# Tuning a nanobody against a cyclophilin-like domain, swap by swap

The target is a cyclophilin-like domain-containing protein from Enterococcus rotai, and the sequence shown may be only one domain of it. The binder is a nanobody, a single antibody domain that makes most of its contacts through three loops, CDR1 to CDR3. Everything here, structures and binding outcomes alike, is computed; nothing has been measured.

Target sequence: MNGIIENKRFHIELTPNSATKKMREHLPLNIRMADLNGNEKYAYLLEHLPTQREQVRRIEKGDVMLFGSNCLVIFYQTFSTNYSYTKIGKIKEVEQLDFMLETDAVNVLLTP

Starting nanobody: QVQLVESGGGLVQAGGTLKLSCAASGSISSLNLLAWYRQAPGKQRELVASITSSDRTLYADSVKGRFTISKDNAENTLYLRMNSLKPEDTAVYYCKAVKKTEYAINEYWGQGTQVTVSS

Backbone model:
């Protein structure tokens, strides 16, 4: 899956599961993601996705997760968590994510 | 459910100072993010400043060095101290809170307070 975040191009390696299978049917997605905690951007999807929630314990920079059934999350910091997520994928170009530290919201276009 | 009520807006001359307050109906120590946004007529709502639960702050470039965000956990209140006000700071100012629960990220907004800066 491909992404454009603001004017930066990213490649997202999808986790094979029912959530990502369903999410691909809704591409392209044009969403505005808000900041939380200075370590993640989130957006609510119009559709609920199938969930396979698990305790990941450690978030890594570049992780893409589903929180609940309709909240897409992109993490731009590495940290420990007790929250559960459905895995969606991982951004390959993690070194290019640091601009998110200095932004409130970002526009994201996700495409096949 | 978090209710937010802003106060402290008004009319002020350019170069003046205002202090905005946002009272929360519950404990702000449990909130992941508190923020001030503003919206001028005909413009999109924009971030002014934010503060995390760990006191990390972020400011819009247009307000850096003039505005200060702070919070008081004991009073459950978010503040915005605005110094050296300019006519372009004229807007409705909104308080925002964000709370992450086990299953959702919830956003709460106040109704806003008007700030008008005369030249």
């Amino acid at each position: 899956m491909n992404g454009i975040i603001e004017n930066k191009r990213f490649h997202i390696e999808l986790t094979p599961n029912s959530a990502t299978k369903k999410m691909r049917e809704h591409l392209p997605l044009n969403i505005r993601m808000a900041d939380l905690n200075g370590n993640e951007k989130y957006a609510y999807l119009l559709e609920h996705l199938p969930t396979q929630r698990e305790q990941v314990r450690r978030i890594e920079k570049g992780d893409v997760m589903l929180f609940g059934s309709n909240c897409l999350v992109i993490f731009y910091q590495t940290f420990s968590t007790n929250y559960s997520y459905t895995k969606i994928g991982k951004i390959k170009e993690v070194e290019q994510l640091d601009f998110m530290l200095e932004t409130d919201a970002v526009n994201v276009l996700l495409t096949p | 459910q978090v209710q937010l009520v802003e106060s402290g807006g008004g009319l002020v001359q350019a170069g003046g100072t205002l202090k905005l307050s946002c009272a929360a109906s519950g404990s702000i120590s449990s909130l992941n993010l508190l923020a001030w946004y503003r919206q001028a007529p005909g413009k999109q709502r924009e971030l002014v400043a934010s503060i995390t639960s760990s006191d990390r702050t972020l400011y819009a470039d247009s307000v850096k060095g003039r505005f200060t965000i702070s919070k008081d956990n004991a009073e459950n209140t978010l503040y915005l101290r605005m110094n050296s006000l300019k006519p372009e700071d004229t807007a409705v100012y909104y308080c925002k809170a964000v709370k992450k629960t086990e299953y959702a990220i919830n956003e709460y907004w106040g109704q806003g307070t008007q700030v008008t800066v005369s030249s």

Numbering runs sequentially along each chain, so binder positions won't match the usual antibody schemes.

The site on the target mixes surfaces. Strand residues L36, Y42 and F67 offer a greasy, aromatic patch, with the acidic E40 close by. Around it lie loop residues N37, G38, R53, Y83 and D104, and a helix contributes L101 and E102. In the starting model, CDR3 covers the patch, while CDR1, CDR2 and a few framework residues hold the surroundings.

## 1. V98W and K100I

The V98W plus K100I variant's engagement with the target likely fades, and by a wide margin, so the working design stays as it is. Both positions are in CDR3. Before the swaps, V98 rests against the target's L36, while K100 forms a salt bridge with E40, hydrogen-bonds to Y83 and Y85, and lies along L36 and F67. Afterwards the model can't place either new side chain with confidence. Isoleucine has no charge to offer E40, which probably hurts, but the pair can't be separated here.

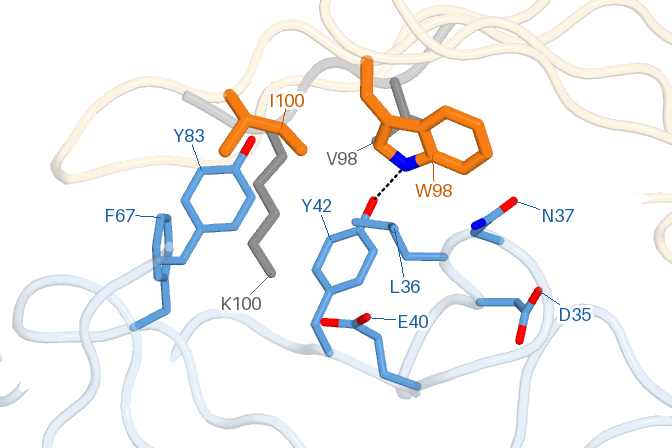
V98W and K100I beside target residues L36, E40, F67 and Y83; the old side chains are gray, the new ones orange and the target's residues blue. Throughout, dashed lines are the polar contacts of just the one model drawn; the text goes by what most predictions agree on, which may be fewer bonds.

## 2. T52A and I105L

With T52A and I105L, the binder appears to bind the target less tightly in the model, and the working design is kept. T52 in CDR2 touches the target's N37, and A52 still does. I105 in CDR3 sits against L36, Y42 and F67, with its backbone hydrogen-bonded to Y44, and L105 keeps all of that. The losses show up elsewhere: the binder's N32 gives up its contact with L36 and its hydrogen bond to N37, and K100 no longer rests on L36. The contacts don't say which swap is responsible.

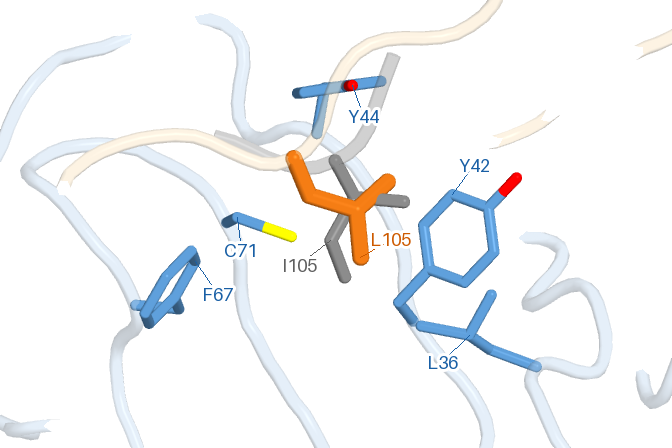
I105L with target residues L36, Y42, Y44 and F67.

## 3. E107Q

For the binder in complex with the target, the E107Q variant is predicted to be an affinity-neutral change, so it isn't carried forward. E107, late in CDR3, hydrogen-bonds to the target's Y42 and lies against it. Q107 keeps the hydrogen bond but loses the packing. Glutamine is close to glutamate in size and still polar, so the negative charge is probably not essential here.

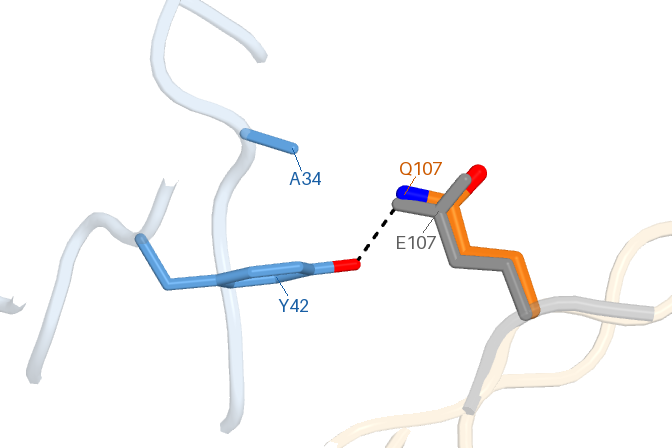
E107Q with target residues A34 and Y42.

## 4. K96R and I105T

Swapped into the working design, the K96R plus I105T change is predicted to impair binding badly, and it is dropped. Both residues are in CDR3. K96 only grazes the target's Y42, whereas I105 sits against L36, Y42 and F67 and hydrogen-bonds to Y44 through its backbone. Neither replacement gets a reliable position in the model. Threonine is smaller and more polar than isoleucine, a likely handicap on a greasy patch, though the arginine came along too.

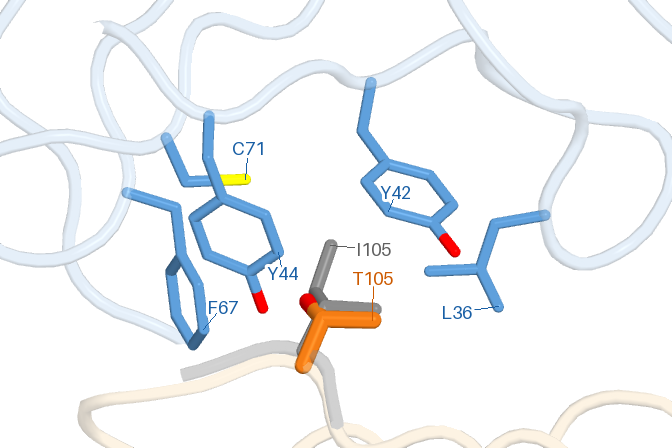
I105T with target residues L36, Y42, Y44 and F67.

## 5. V98A

Flagging V98A — probably tighter than the working design, going by the prediction, so it is carried forward. V98 in CDR3 leans on the target's L36, while A98 makes only slight contact with it. The binder therefore improves on paper while losing a contact, which the modelled contacts alone don't explain. One cautious reading is that a smaller side chain suits this spot better.

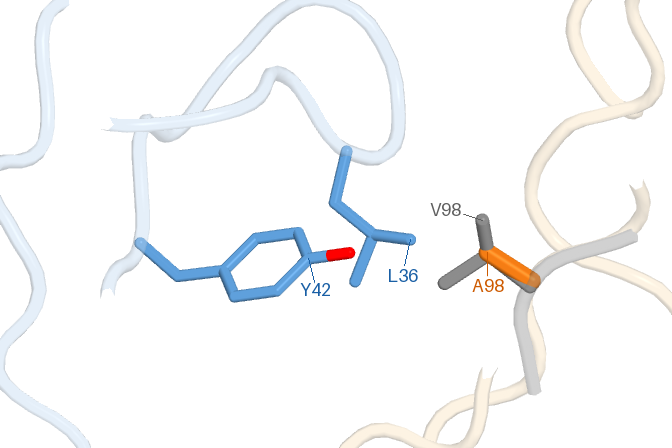
V98A with target residues L36 and Y42.

## 6. K100V

The K100V variant's engagement with the target likely fades sharply, so the working design keeps its lysine. This swap tests that CDR3 position alone. V100 still rests against the target's L36, F67 and Y83, so the greasy contacts survive. What goes is the salt bridge with E40 and the hydrogen bonds to Y83 and Y85. Valine can't supply a positive charge, and that is the likeliest reason for the drop.

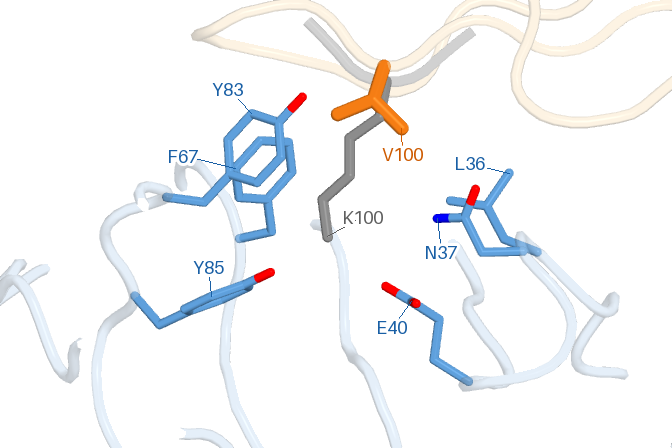
K100V with target residues L36, E40, F67, Y83 and Y85.

## 7. S54R

With S54R, the binder appears to bind the target just as tightly, as far as the model can tell, and the working design is unchanged. S54 is in CDR2 and has no lasting contact with the target, and neither does R54. The one gain is indirect: the binder's R56 now lies against the target's L101. A long, charged side chain that finds no partner plausibly changes little.

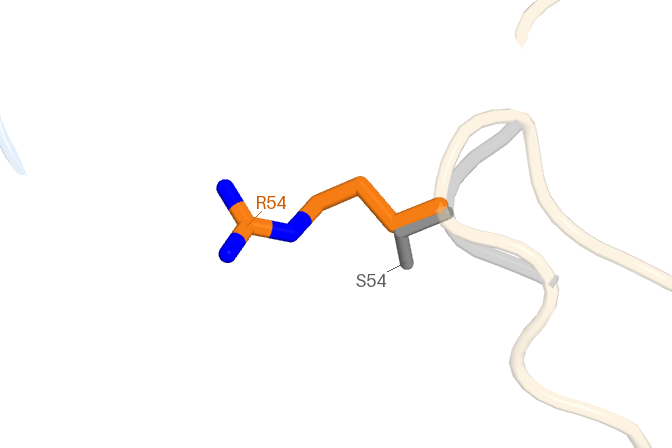
S54R, with no target residue close enough to be drawn.

## 8. R56Q and I105V

For the binder in complex with the target, the R56Q plus I105V variant is predicted to be a strongly affinity-reducing change, and it is left behind. In CDR2, R56 hydrogen-bonds through its side chain to the backbone of the target's N37 and G38; Q56 only brushes them. In CDR3, V105 keeps the contacts of I105 with L36, Y42, F67 and Y44. Valine is slightly smaller than isoleucine and may fill the patch less well, but the contacts can't divide the blame.

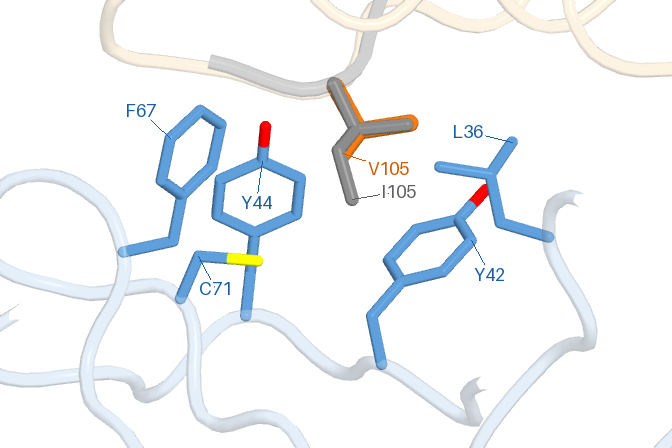
I105V with target residues L36, Y42, Y44 and F67.

## 9. K100W

Swapped into the working design, the K100W change is predicted to impair binding severely, so K100 remains. That CDR3 lysine holds a salt bridge with the target's E40 and hydrogen bonds to Y83 and Y85. W100 has no dependable placement in the model. Tryptophan is bulky and uncharged, so it probably can't stand in for lysine beside an acidic residue.

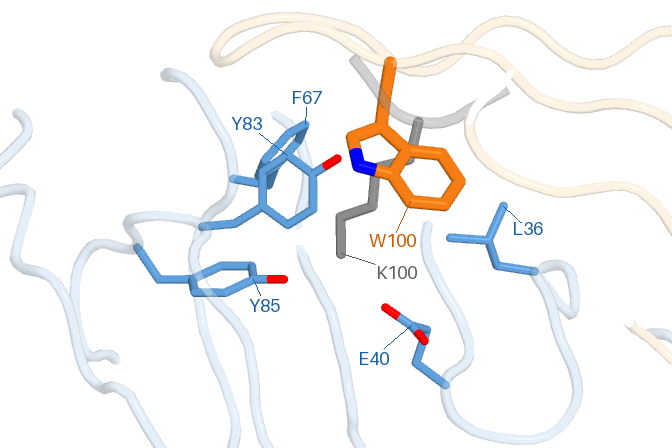
K100W with target residues L36, E40, F67, Y83 and Y85.

## 10. N32H and T101E

Flagging N32H with T101E — probably tighter than the working design, again by prediction, and both swaps are carried forward. N32 in CDR1 sits against the target's L36 and N37 and hydrogen-bonds to N37. H32 keeps the packing, and its link to N37 now runs backbone to backbone. In CDR3, position 101 barely meets F67 and Y83 with either residue. The binder's S53 also gains a hydrogen bond to N37. The predicted improvement belongs to the pair, as neither swap is tested alone.

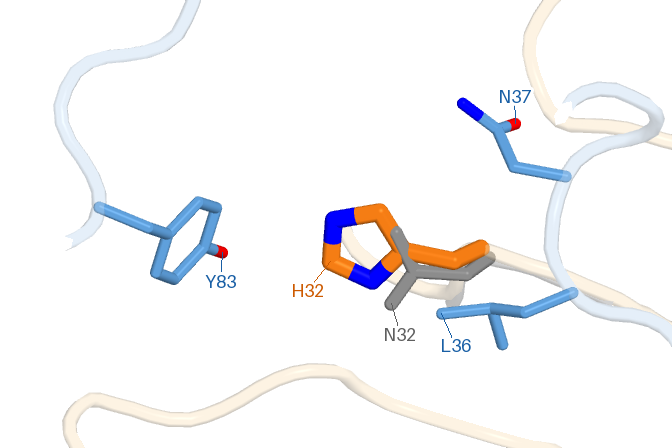
N32H with target residues L36, N37 and Y83.

## 11. K96R

The K96R variant's engagement with the target likely remains steady, so K96 is retained. In CDR3, K96 makes only passing contact with the target's Y42, while R96 hydrogen-bonds to it, and the backbone of the binder's S53 picks up a hydrogen bond to N37. Neither gain moves the prediction. Arginine keeps lysine's positive charge, which may be why it is tolerated. This also makes I105T the likelier culprit in variant 4.

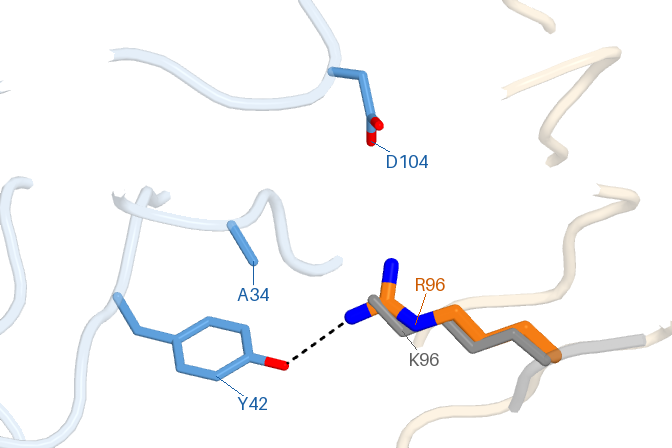
K96R with target residues A34, Y42 and D104.

## 12. A98V and Y103I

With A98V and Y103I, the binder appears to bind the target less tightly in the model, and neither is adopted. Both are CDR3 positions. V98 regains its packing on the target's L36, yet that doesn't rescue the variant. Y103 lies against R53, whereas I103 only skims R53, F67 and G68. The backbone link between the binder's H32 and the target's N37 is lost as well. The result fits a preference for alanine at 98, but the isoleucine may share the cost.

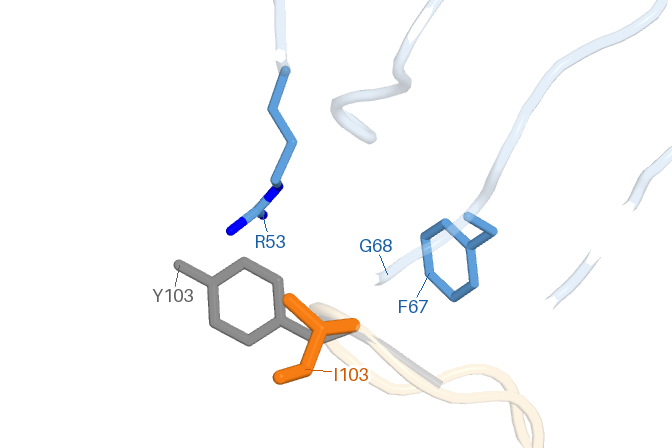
Y103I with target residues R53, F67 and G68.

## 13. Y103E

For the binder in complex with the target, the Y103E variant is predicted to be an affinity-neutral change, and Y103 stays. In CDR3, the tyrosine rests on the target's R53; E103 forms a salt bridge with it instead. Opposite charges suit each other, so one kind of contact probably makes up for the other.

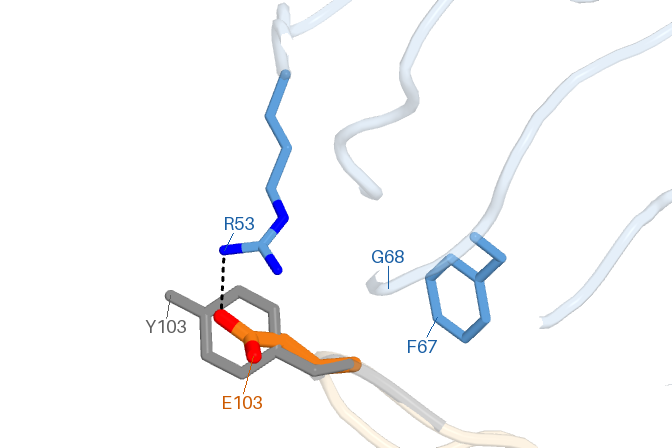
Y103E with target residues R53, F67 and G68.

## 14. T52H and A104P

Swapped into the working design, the T52H plus A104P change is predicted to impair binding badly, and it goes no further. T52 in CDR2 sits against the target's N37, and A104 in CDR3 lightly meets Y44 and F67. The model can't settle either replacement. Histidine is bulkier than threonine and proline is rigid, so either could disturb its loop; the contacts don't say which does.

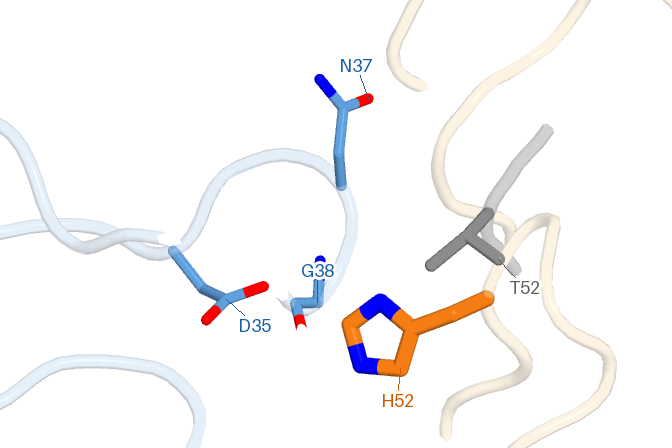
T52H with target residues D35, N37 and G38.

## 15. L33G and R56K

Flagging L33G with R56K — probably tighter than the working design, by prediction, so both are carried forward. L33 in CDR1 just touches the target's D35, L36 and N37, and G33 keeps only a trace at N37. In CDR2, R56 hydrogen-bonds to the backbone of G38; K56 gives that up and merely grazes L101. Elsewhere, the binder's Y37 now packs against D104 and the S53 backbone hydrogen-bonds to N37. Those gains may offset the losses, but the two swaps can't be told apart.

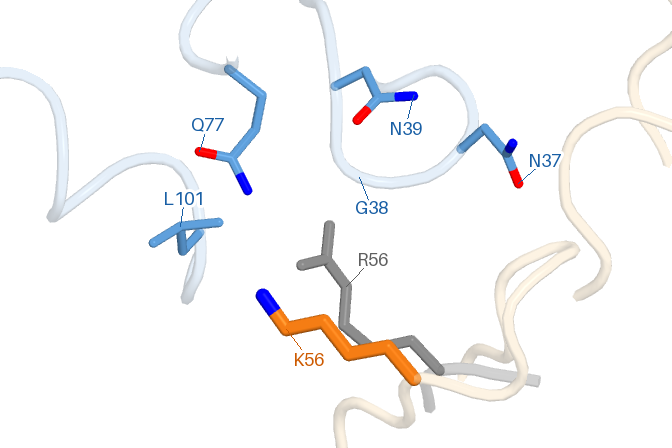
R56K with target residues N37, G38 and L101.

## 16. S53N and L58F

The S53N plus L58F variant's engagement with the target likely fades sharply, and the working design stands. Both are in CDR2. S53 hydrogen-bonds to the target's N37 through backbone and side chain, while N53 scarcely reaches it. F58 extends L58's contact with E102 to T103 and D104. Even so, the binder's Y37 loses its contacts with D104, and H32 its packing on N37. The larger ring's extra contact apparently doesn't compensate, though the pair hides which swap costs more.

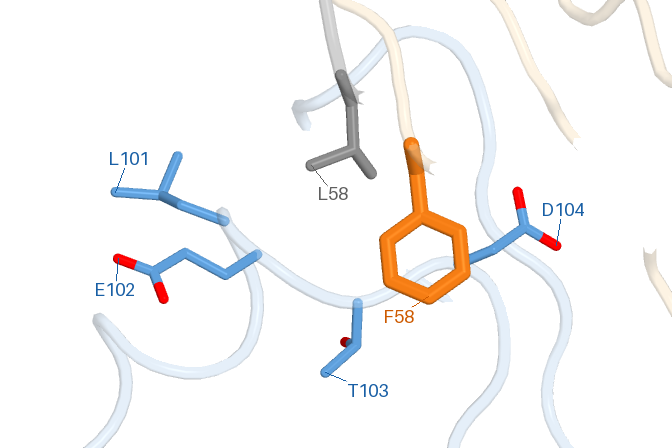
L58F with target residues L101, E102, T103 and D104.

## The final design

The best design overall is the one from variant 15. It carries N32H, L33G, R56K, V98A and T101E, and is predicted to bind far better than the start.

Final nanobody: QVQLVESGGGLVQAGGTLKLSCAASGSISSLHGLAWYRQAPGKQRELVASITSSDKTLYADSVKGRFTISKDNAENTLYLRMNSLKPEDTAVYYCKAAKKEEYAINEYWGQGTQVTVSS

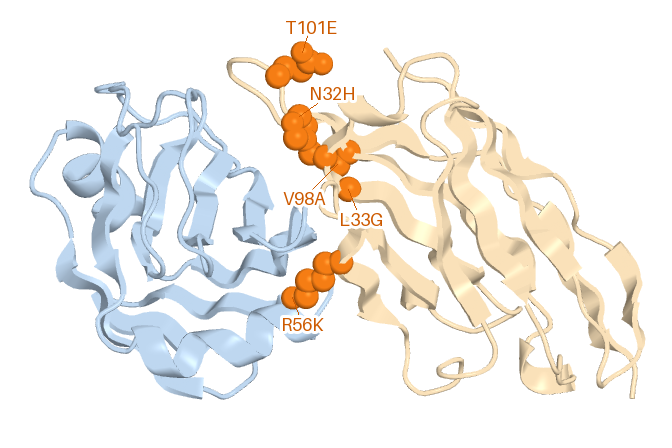
The whole final complex, with the target in pale blue, the binder in pale orange and the side chains that differ from the start as orange spheres.

## What this target wants from a binder

The predictions favor a CDR3 built around K100. A positively charged side chain there meets the target's E40, and the uncharged replacements all fare far worse, two of them as single swaps. Nearby, position 105 seems to want isoleucine against L36, Y42 and F67. Leucine, valine and threonine all come out worse, but always with a partner swap, so that lesson is softer.

Position 98 favors something small: alanine beats valine as a single swap, and tryptophan appears only in a losing pair. At 103, tyrosine and glutamate both suit R53, and at 107 either glutamate or glutamine serves Y42. Positions 54 and 96 tolerate arginine but gain nothing clear from it.

Around N37, the predictions favor leaving T52 and S53 alone, with histidine at 32, though each of these rests on paired swaps. Lysine at 56 and glycine at 33 are favored only as a pair. Y37, L47 and L58 hold the D104 and E102 edge; the first two are never varied, and phenylalanine at 58 is seen only in a losing pair.

What the predictions advise against is removing the charge at 100 and, less certainly, putting polar threonine at 105. Nor does a gained contact reliably bring a better predicted affinity, as positions 96 and 98 both show.